# Reading a minibinder interface on a Nostocales ferredoxin

Target, ferredoxin from Nostocales: MGNIKFVKENKEIIAADGANLRLKAIQNGIDIYTIFGKMTNCGGYGQCGTCIVEVVEGIDNLSPRTDVENKKLKKKPENYRLACQTLVNGPVSVVTKP

Starting minibinder, 85 residues: GFKSEDELYRAMRRIARDTVDRIRRDVDDDDDDEKKRRYLRRLARRVRRLVRRNSPNNPLQQQMARFMIKFALDNPDIFIDMFRQ

Structure prediction before any mutation:
């Protein structure tokens, strides 16, 4: 169990290990570029790369970067994640819309 | 002006799809970021003009357009993938 800190929003939420970062953000009113879901008609996942966050602390408490993340974030620093691909297993601090 | 956010979304989507279609046709090298950026700067000008013409007194619609432009310029590859058909 660990706190997820959303730095820009100054919010901390408690999440059980294995929690999906995108789902926790949405459940707590954190805006992660959701406008694009309406514009893209994204199938299946609804958040095809729009859920980008910057991890500023606790990166070792997150699930490993996925192949999807490596492809979509290939030009970004390694502390950038897609929240929809990220499971939280301990304390972490993230910046939305970096 | 636009009567709803849905009209703005549809207009911005048309501009985005058109821009991505042109990138697909004209940018052969997926790593040619400068050429992609040229097209996305054209997108930014088109979206700003769209909002200036249709939403001059709507701060929310102006902000929505600014978010799209910022995202596209900061995240060109993700934006392009979003609007592939």
């Amino acid at each position: 169990m660990g706190n997820i800190k959303f730095v820009k929003e100054n919010k901390e939420i408690i999440a059980a290990d294995g929690a999906n970062l995108r789902l926790k953000a949405i459940q707590n009113g954190i805006d992660i570029y959701t406008i694009f879901g309406k514009m893209t008609n994204c199938g299946g996942y609804g958040q095809c790369g729009t859920c980008i966050v910057e991890v500023v602390e606790g990166i070792d408490n997150l699930s490993p970067r996925t192949d999807v993340e490596n492809k979509k974030l290939k030009k970004k620093p390694e502390n950038y994640r897609l929240a929809c691909q990220t499971l939280v297993n301990g304390p972490v601090s993230v910046v939305t819309k970096p | 002006g636009f009567k709803s956010e849905d009209e703005l979304y549809r207009a911005m989507r048309r501009i985005a799809r058109d821009t991505v279609d042109r990138i697909r046709r004209d940018v052969d090298d997926d790593d040619d970021d400068e050429k992609k950026r040229r097209y996305l700067r054209r997108l930014a000008r088109r979206v700003r003009r769209l909002v200036r013409r249709n939403s001059p007194n709507n701060p929310l619609q102006q902000q929505m357009a600014r978010f799209m432009i910022k995202f596209a310029l900061d995240n060109p590859d993700i934006f392009i993938d979003m609007f592939r058909q």

The target's site has a largely nonpolar patch formed by Ile35, Phe36, Met39 and Thr40, a loop carrying Gly49 and Thr50, and a positively charged edge with Lys72, Lys74, Lys75 and Lys76. The starting binder covers the patch with helices 1, 3 and 4, and meets the lysines mainly with acidic and polar residues.

All structures and outcomes here are computed by a structure prediction model, and none has been tested experimentally. Each variant makes one substitution in the current lead, the best binder so far.

## 1. Serine in place of Asp31

Predicted affinity is higher than for the starting binder, and Ser31 is carried forward. The aspartate, in a binder loop, forms a salt bridge with target Lys74, whereas serine has no lasting contact. Elsewhere, binder Phe67 gains contact with target Tyr33, and binder Tyr9 loses target Met39. These changes do not clearly explain the gain.

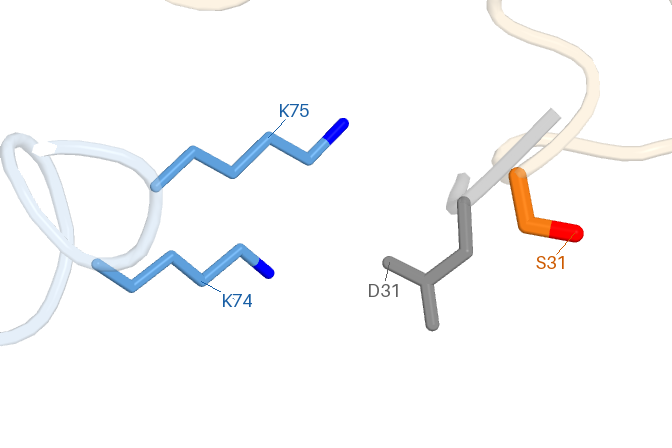
Serine (orange) in place of Asp31 (gray), with target Lys74 and Lys75 (blue). Each close-up shows one of several predicted models, with close polar atoms joined by dashes; only those that persist from model to model count as bonds in the text.

## 2. Arginine in place of Asp6

This variant scores above the current lead and replaces it. Neither side chain at this helix 1 position engages the target consistently. Nearby, however, binder Tyr9 regains target Met39, and binder Arg13 forms a hydrogen bond to that methionine's backbone. The charge reversal may act indirectly, by adjusting how helix 1 sits.

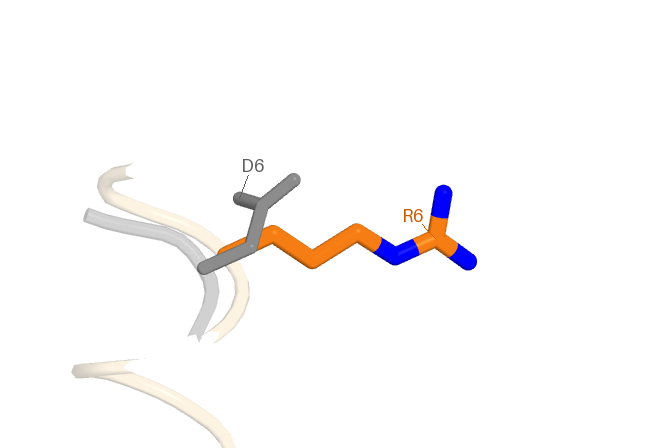
Arginine in place of Asp6, with no target residue near enough to draw.

## 3. Glutamate in place of Asn75

By the model, this variant is far less likely to bind, so Asn75 stays. From a binder loop, the asparagine forms a hydrogen bond to target Lys76. Glutamate could in principle pair with lysine, but the model cannot place this binder reliably. The loop may need the shorter, neutral amide.

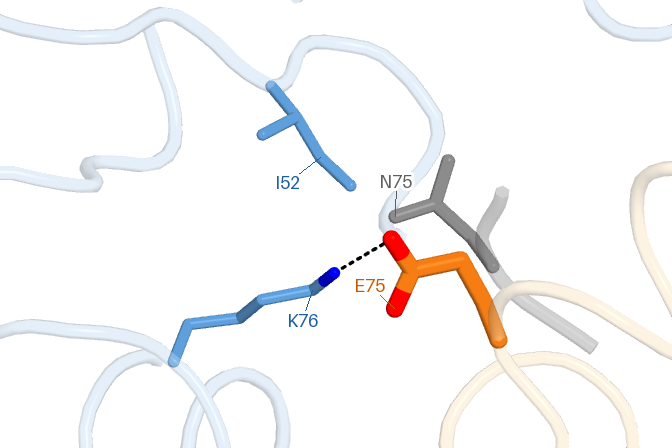
Glutamate in place of Asn75, with target Ile52 and Lys76.

## 4. Glutamate in place of Met68

The substitution is predicted to destabilize the complex and is dropped. Met68, in helix 3, lies against target Phe36 and Met39. Glutamate touches target Thr34, Ile35 and Phe36 and accepts a hydrogen bond from the Ile35 backbone, while binder Met12 and Arg13 lose interactions with target Met39. The new bond apparently does not repay the cost of putting a charge where methionine provides nonpolar packing.

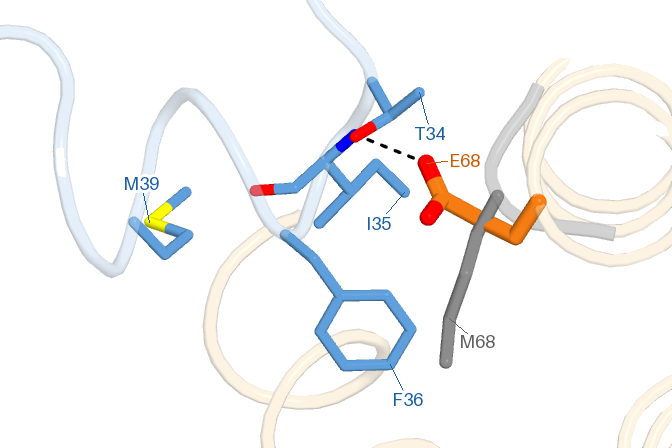
Glutamate in place of Met68, with target Thr34, Ile35, Phe36 and Met39.

## 5. Tyrosine in place of Met82

Predicted affinity is lower, and the current lead keeps Met82. This helix 4 methionine rests on target Phe36, Thr40 and Thr50. Tyrosine keeps Thr40 and bonds to its backbone, but trades the other two for target Gln47 and Cys48. The rigid ring probably fits this space less well than a flexible aliphatic chain.

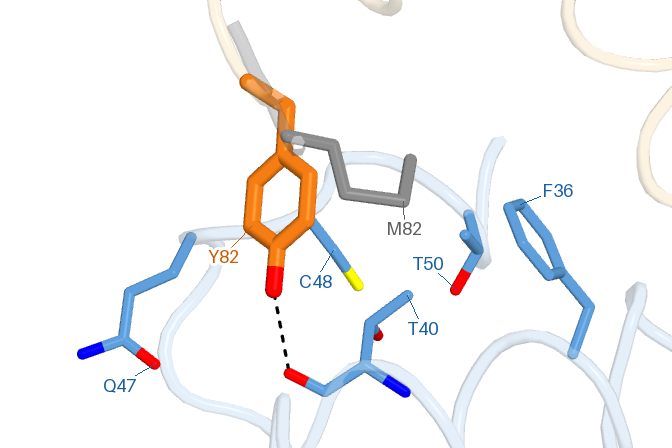
Tyrosine in place of Met82, with target Phe36, Thr40, Gln47, Cys48 and Thr50.

## 6. Phenylalanine in place of Tyr9

This variant scores far below the current lead and is set aside. Tyr9, in helix 1, spans target Ile35, Lys38 and Met39, whereas phenylalanine reaches only Met39. Binder helix 3 also loses contacts with target Tyr33 and Lys97. The missing hydroxyl may help position the ring, although no hydrogen bond to the target accounts for so large an effect.

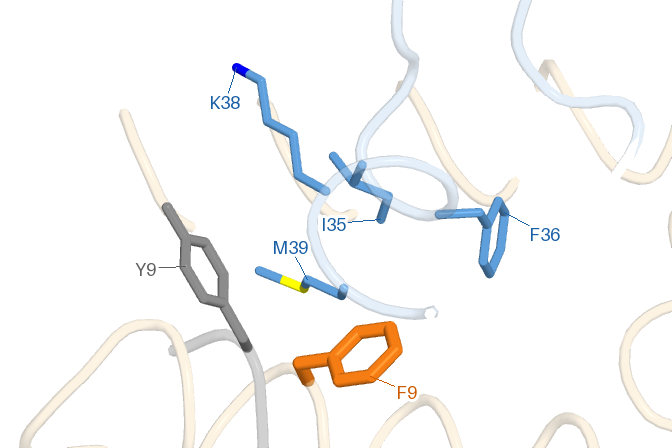
Phenylalanine in place of Tyr9, with target Ile35, Phe36, Lys38 and Met39.

## 7. Isoleucine in place of Phe67

The model rates this variant less likely to bind, so it is not kept. From helix 3, phenylalanine contacts the target's Asp31, Tyr33 and Lys97, and isoleucine retains only Tyr33. The smaller, branched side chain seems to give up surface without supplying another interaction.

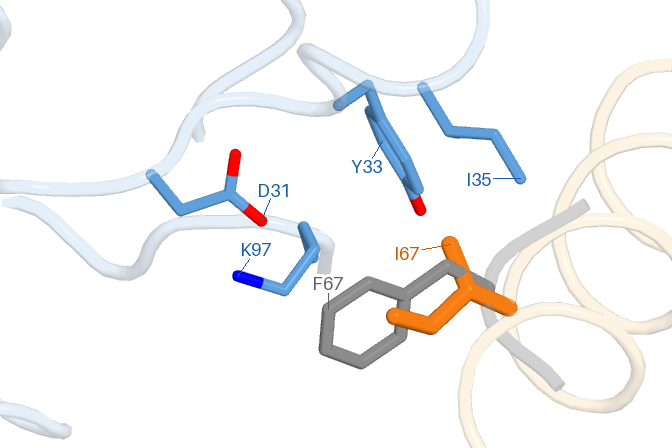
Isoleucine in place of Phe67, with target Asp31, Tyr33, Ile35 and Lys97.

## 8. Methionine in place of Phe71

Predicted affinity is much lower, and Phe71 remains. Its ring, on helix 3, sits against target Tyr33, Phe36 and Thr50. With methionine, no dependable arrangement of the complex emerges. Both residues are nonpolar, which suggests that the broad, flat shape of the ring matters.

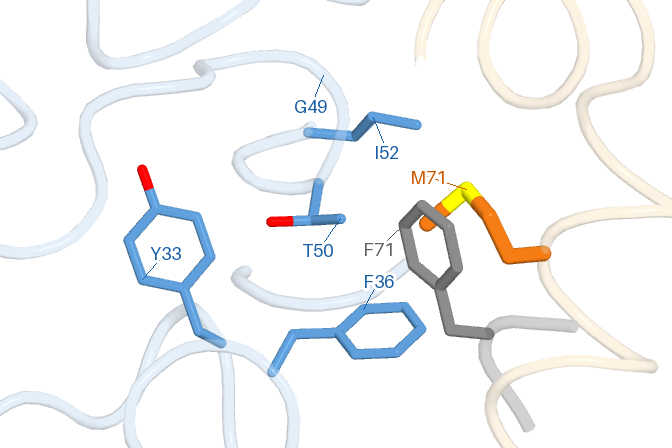
Methionine in place of Phe71, with target Tyr33, Phe36, Gly49, Thr50 and Ile52.

## 9. Glutamate in place of Phe67

This substitution is predicted to stabilize the complex, and Glu67 joins the current lead. The ring's contacts give way to packing against target Thr34 and hydrogen bonds to the backbone of target Ile35 and Phe36. Those two residues begin a helix, where exposed backbone NH groups suit a carboxylate. Such helix capping could explain why glutamate helps where isoleucine does not.

The surroundings shift too. Binder Gln63 and Met64 gain target Ile35 and Phe36 respectively, while binder Tyr9 leaves target Ile35 and Lys38 for Thr40.

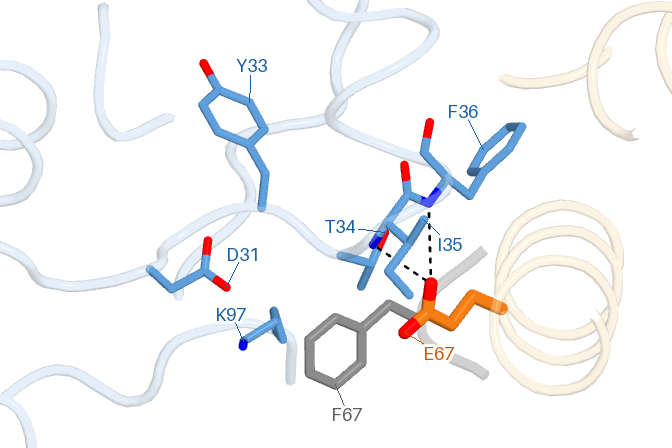
Glutamate in place of Phe67, with target Asp31, Tyr33, Thr34, Ile35, Phe36 and Lys97.

## 10. Lysine in place of Phe83

Binding is far less likely by the model, so Phe83 is retained. In the current lead, this helix 4 ring meets target Phe36, while lysine finds no regular partner. Losing that aromatic contact probably hurts, and a charge is poorly suited to the nonpolar patch.

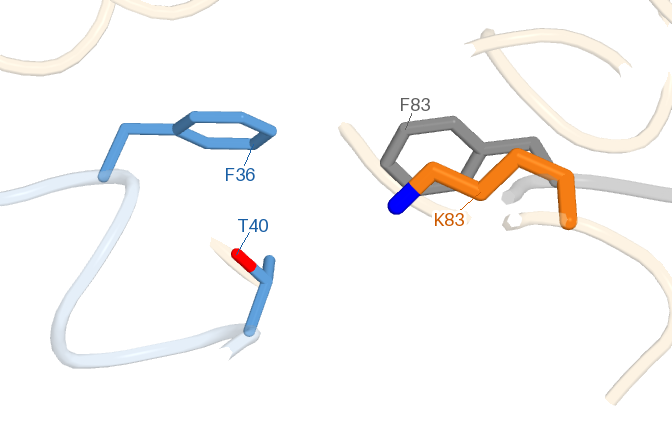
Lysine in place of Phe83, with target Phe36 and Thr40.

## 11. Methionine in place of Ile78

Predicted affinity is essentially unchanged, and Ile78 stays. Both side chains reach from helix 4 to target Gly49 and Lys72, and an added contact between binder Phe71 and target Gly49 brings no evident benefit. The position appears to accept either nonpolar shape.

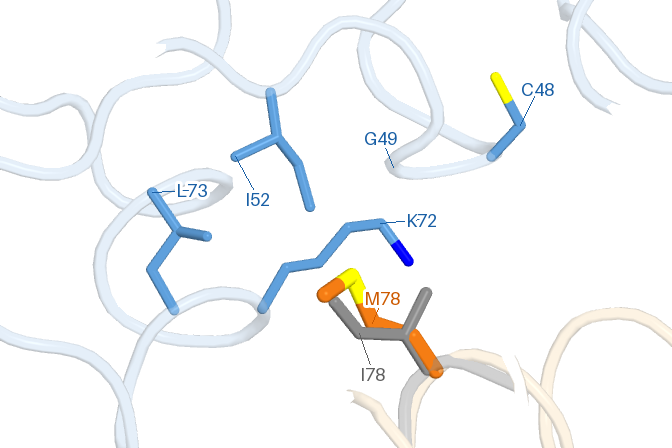
Methionine in place of Ile78, with target Cys48, Gly49, Ile52, Lys72 and Leu73.

## 12. Tyrosine in place of Phe79

The substitution is predicted to destabilize the complex greatly and is rejected. Either ring only grazes target Phe36, but with tyrosine, the helix 4 neighbors Met82 and Phe83 both lose their contact with it. Phe79 may therefore support the binder's own packing, in a space that tolerates a hydroxyl poorly.

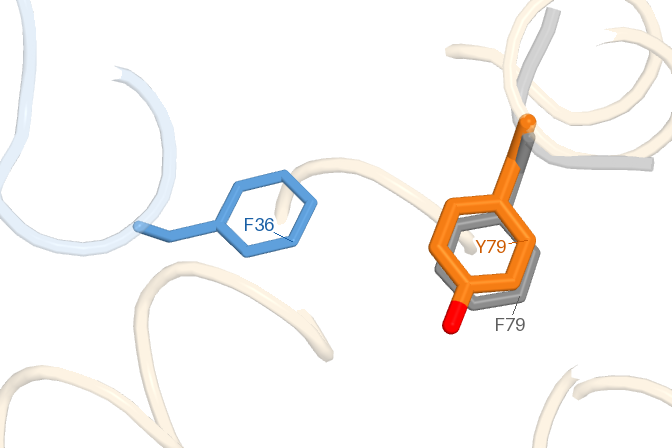
Tyrosine in place of Phe79, with target Phe36.

## 13. Alanine in place of Met68

This variant scores below the current lead, which keeps Met68. Alanine still touches target Phe36, but the binder shifts: its Gln63 and Met64 lose target Ile35 and Phe36 respectively, while its Glu5 gains Ile35, Met39 and a salt bridge to Lys38 on the target. Together with the glutamate result, this suggests that position 68 needs both bulk and nonpolar character.

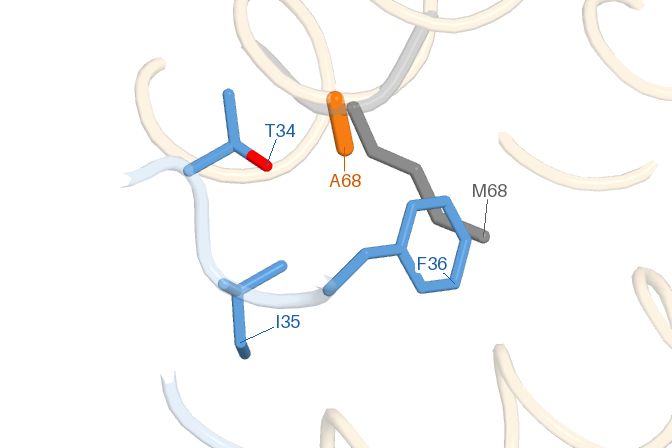
Alanine in place of Met68, with the old binder laid onto the new pose beside target Thr34, Ile35 and Phe36.

## 14. Histidine in place of Asn54

The variant scores about level with the current lead, so Asn54 remains. Neither residue at this helix 2 position has a persistent target contact, which is consistent with the neutral result.

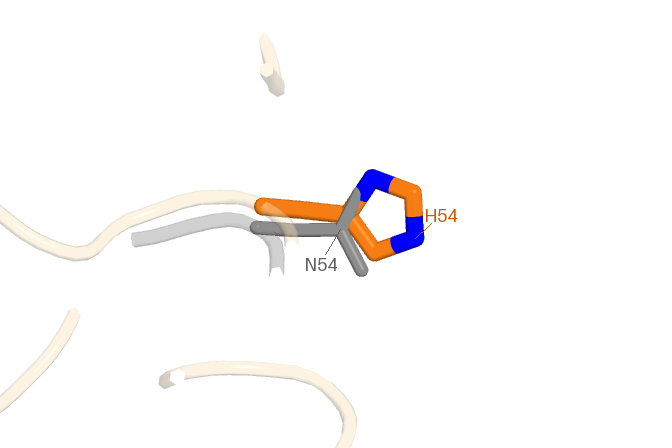
Histidine in place of Asn54, with no target residue near enough to draw.

## 15. Leucine in place of Glu5

Predicted affinity is higher, and Leu5 is carried forward. Glutamate, in helix 1, only brushes target Met39, whereas leucine settles against both Ile35 and Met39. The likely benefit is that a nonpolar side chain now covers more of the target's hydrophobic patch.

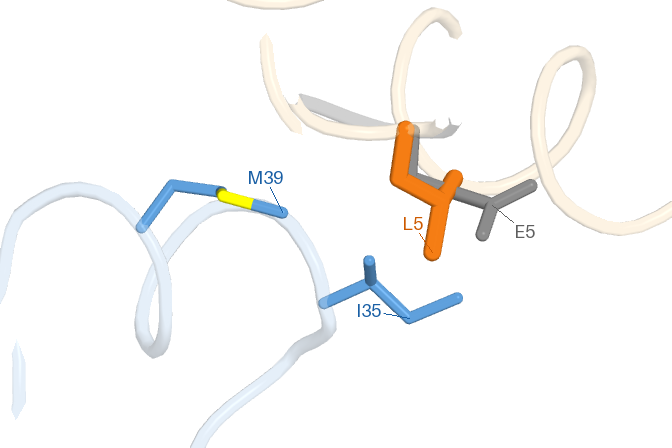
Leucine in place of Glu5, with target Ile35 and Met39.

## 16. Threonine in place of Phe71

The model finds this variant much less likely to bind, and Phe71 is kept. The ring contacts target Phe36 and Thr50, but threonine reaches only Phe36. A new salt bridge between binder Asp30 and target Lys74 does not compensate. As with methionine, the result points to a need for a ring spanning the patch and the adjacent loop.

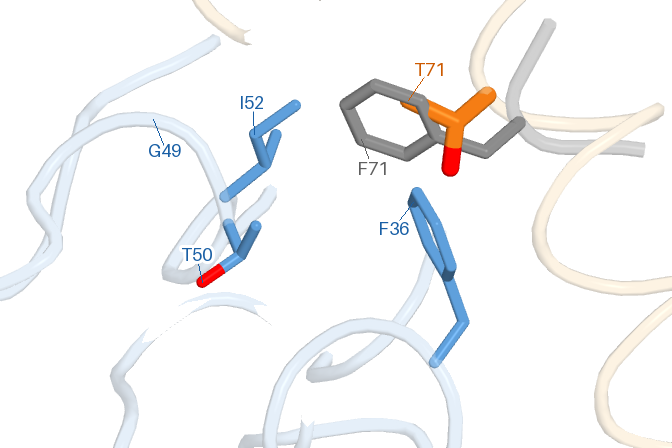
Threonine in place of Phe71, with target Phe36, Gly49, Thr50 and Ile52.

## 17. Leucine in place of Met82

The predicted stability of the complex is about the same, and Met82 stays. Leucine keeps target Thr40 and exchanges target Phe36 for Cys48. Since leucine gives up Phe36 without evident cost, the earlier tyrosine penalty may reflect size or polarity more than that lost contact.

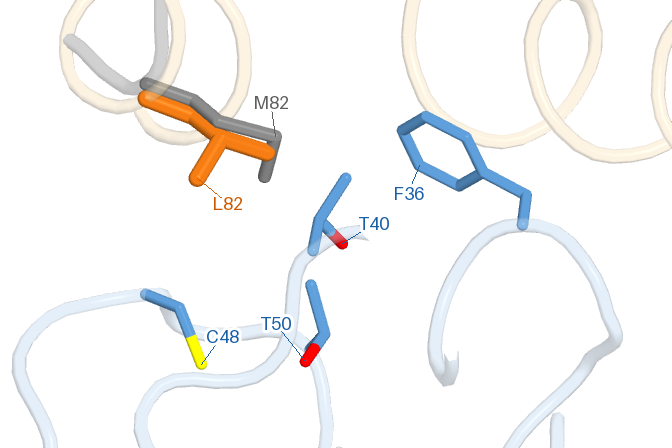
Leucine in place of Met82, with target Phe36, Thr40, Cys48 and Thr50.

## 18. Proline in place of Asp30

This variant is about as likely to bind, by the model, and the current lead stands. The loop aspartate has only marginal contact with target Lys75, and proline has no sustained contact, so there seems to be little to lose.

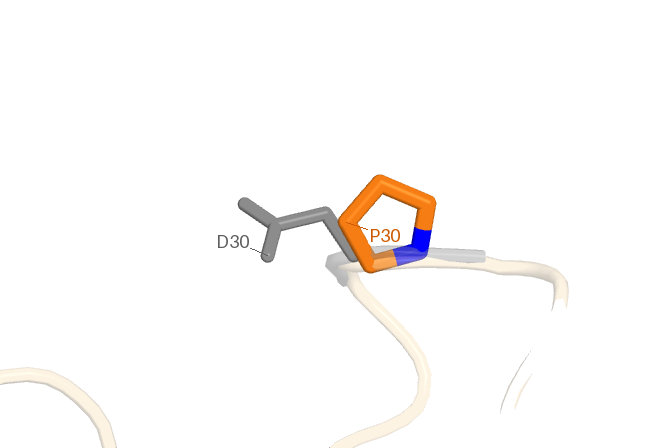
Proline in place of Asp30, with no target residue near enough to draw.

## The final design and what the target wants

The best design is variant 15, which combines Leu5, Arg6, Ser31 and Glu67. Its predicted affinity is far higher than the starting binder's, and its interface is modelled with confidence.

Final sequence: GFKSLRELYRAMRRIARDTVDRIRRDVDDDSDDEKKRRYLRRLARRVRRLVRRNSPNNPLQQQMAREMIKFALDNPDIFIDMFRQ

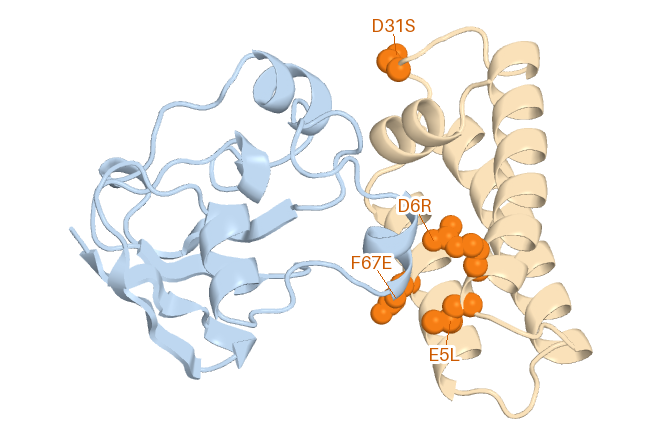
The final complex, with the target pale blue, the binder pale orange and the side chains that differ from the start as orange spheres.

The predictions favor broad nonpolar coverage of target Ile35, Phe36, Met39 and Thr40. On the binder, that means leucine at 5, tyrosine at 9, a long nonpolar side chain at 68, and phenylalanines at 71 and 83, apparently supported by Phe79. Binder Met64 also covers this patch, though it is not varied. Positions 78 and 82 are more permissive, accepting isoleucine or methionine and methionine or leucine, respectively.

Among polar residues, the predictions favor binder Glu67 against the backbone of target Ile35 and Phe36, and binder Asn75 beside target Lys76. Binder Asp33 and Asp77 pair with target Lys75, but their contributions are untested.

The changes to avoid in the binder, by the model, are introducing the tested charges at 68, 75 or 83, shrinking Met68, removing the ring at 71 or the hydroxyl at 9, and placing isoleucine at 67 or tyrosine at 79 or 82. An extra hydrogen bond or salt bridge is no assurance of a predicted gain when the surrounding packing suffers.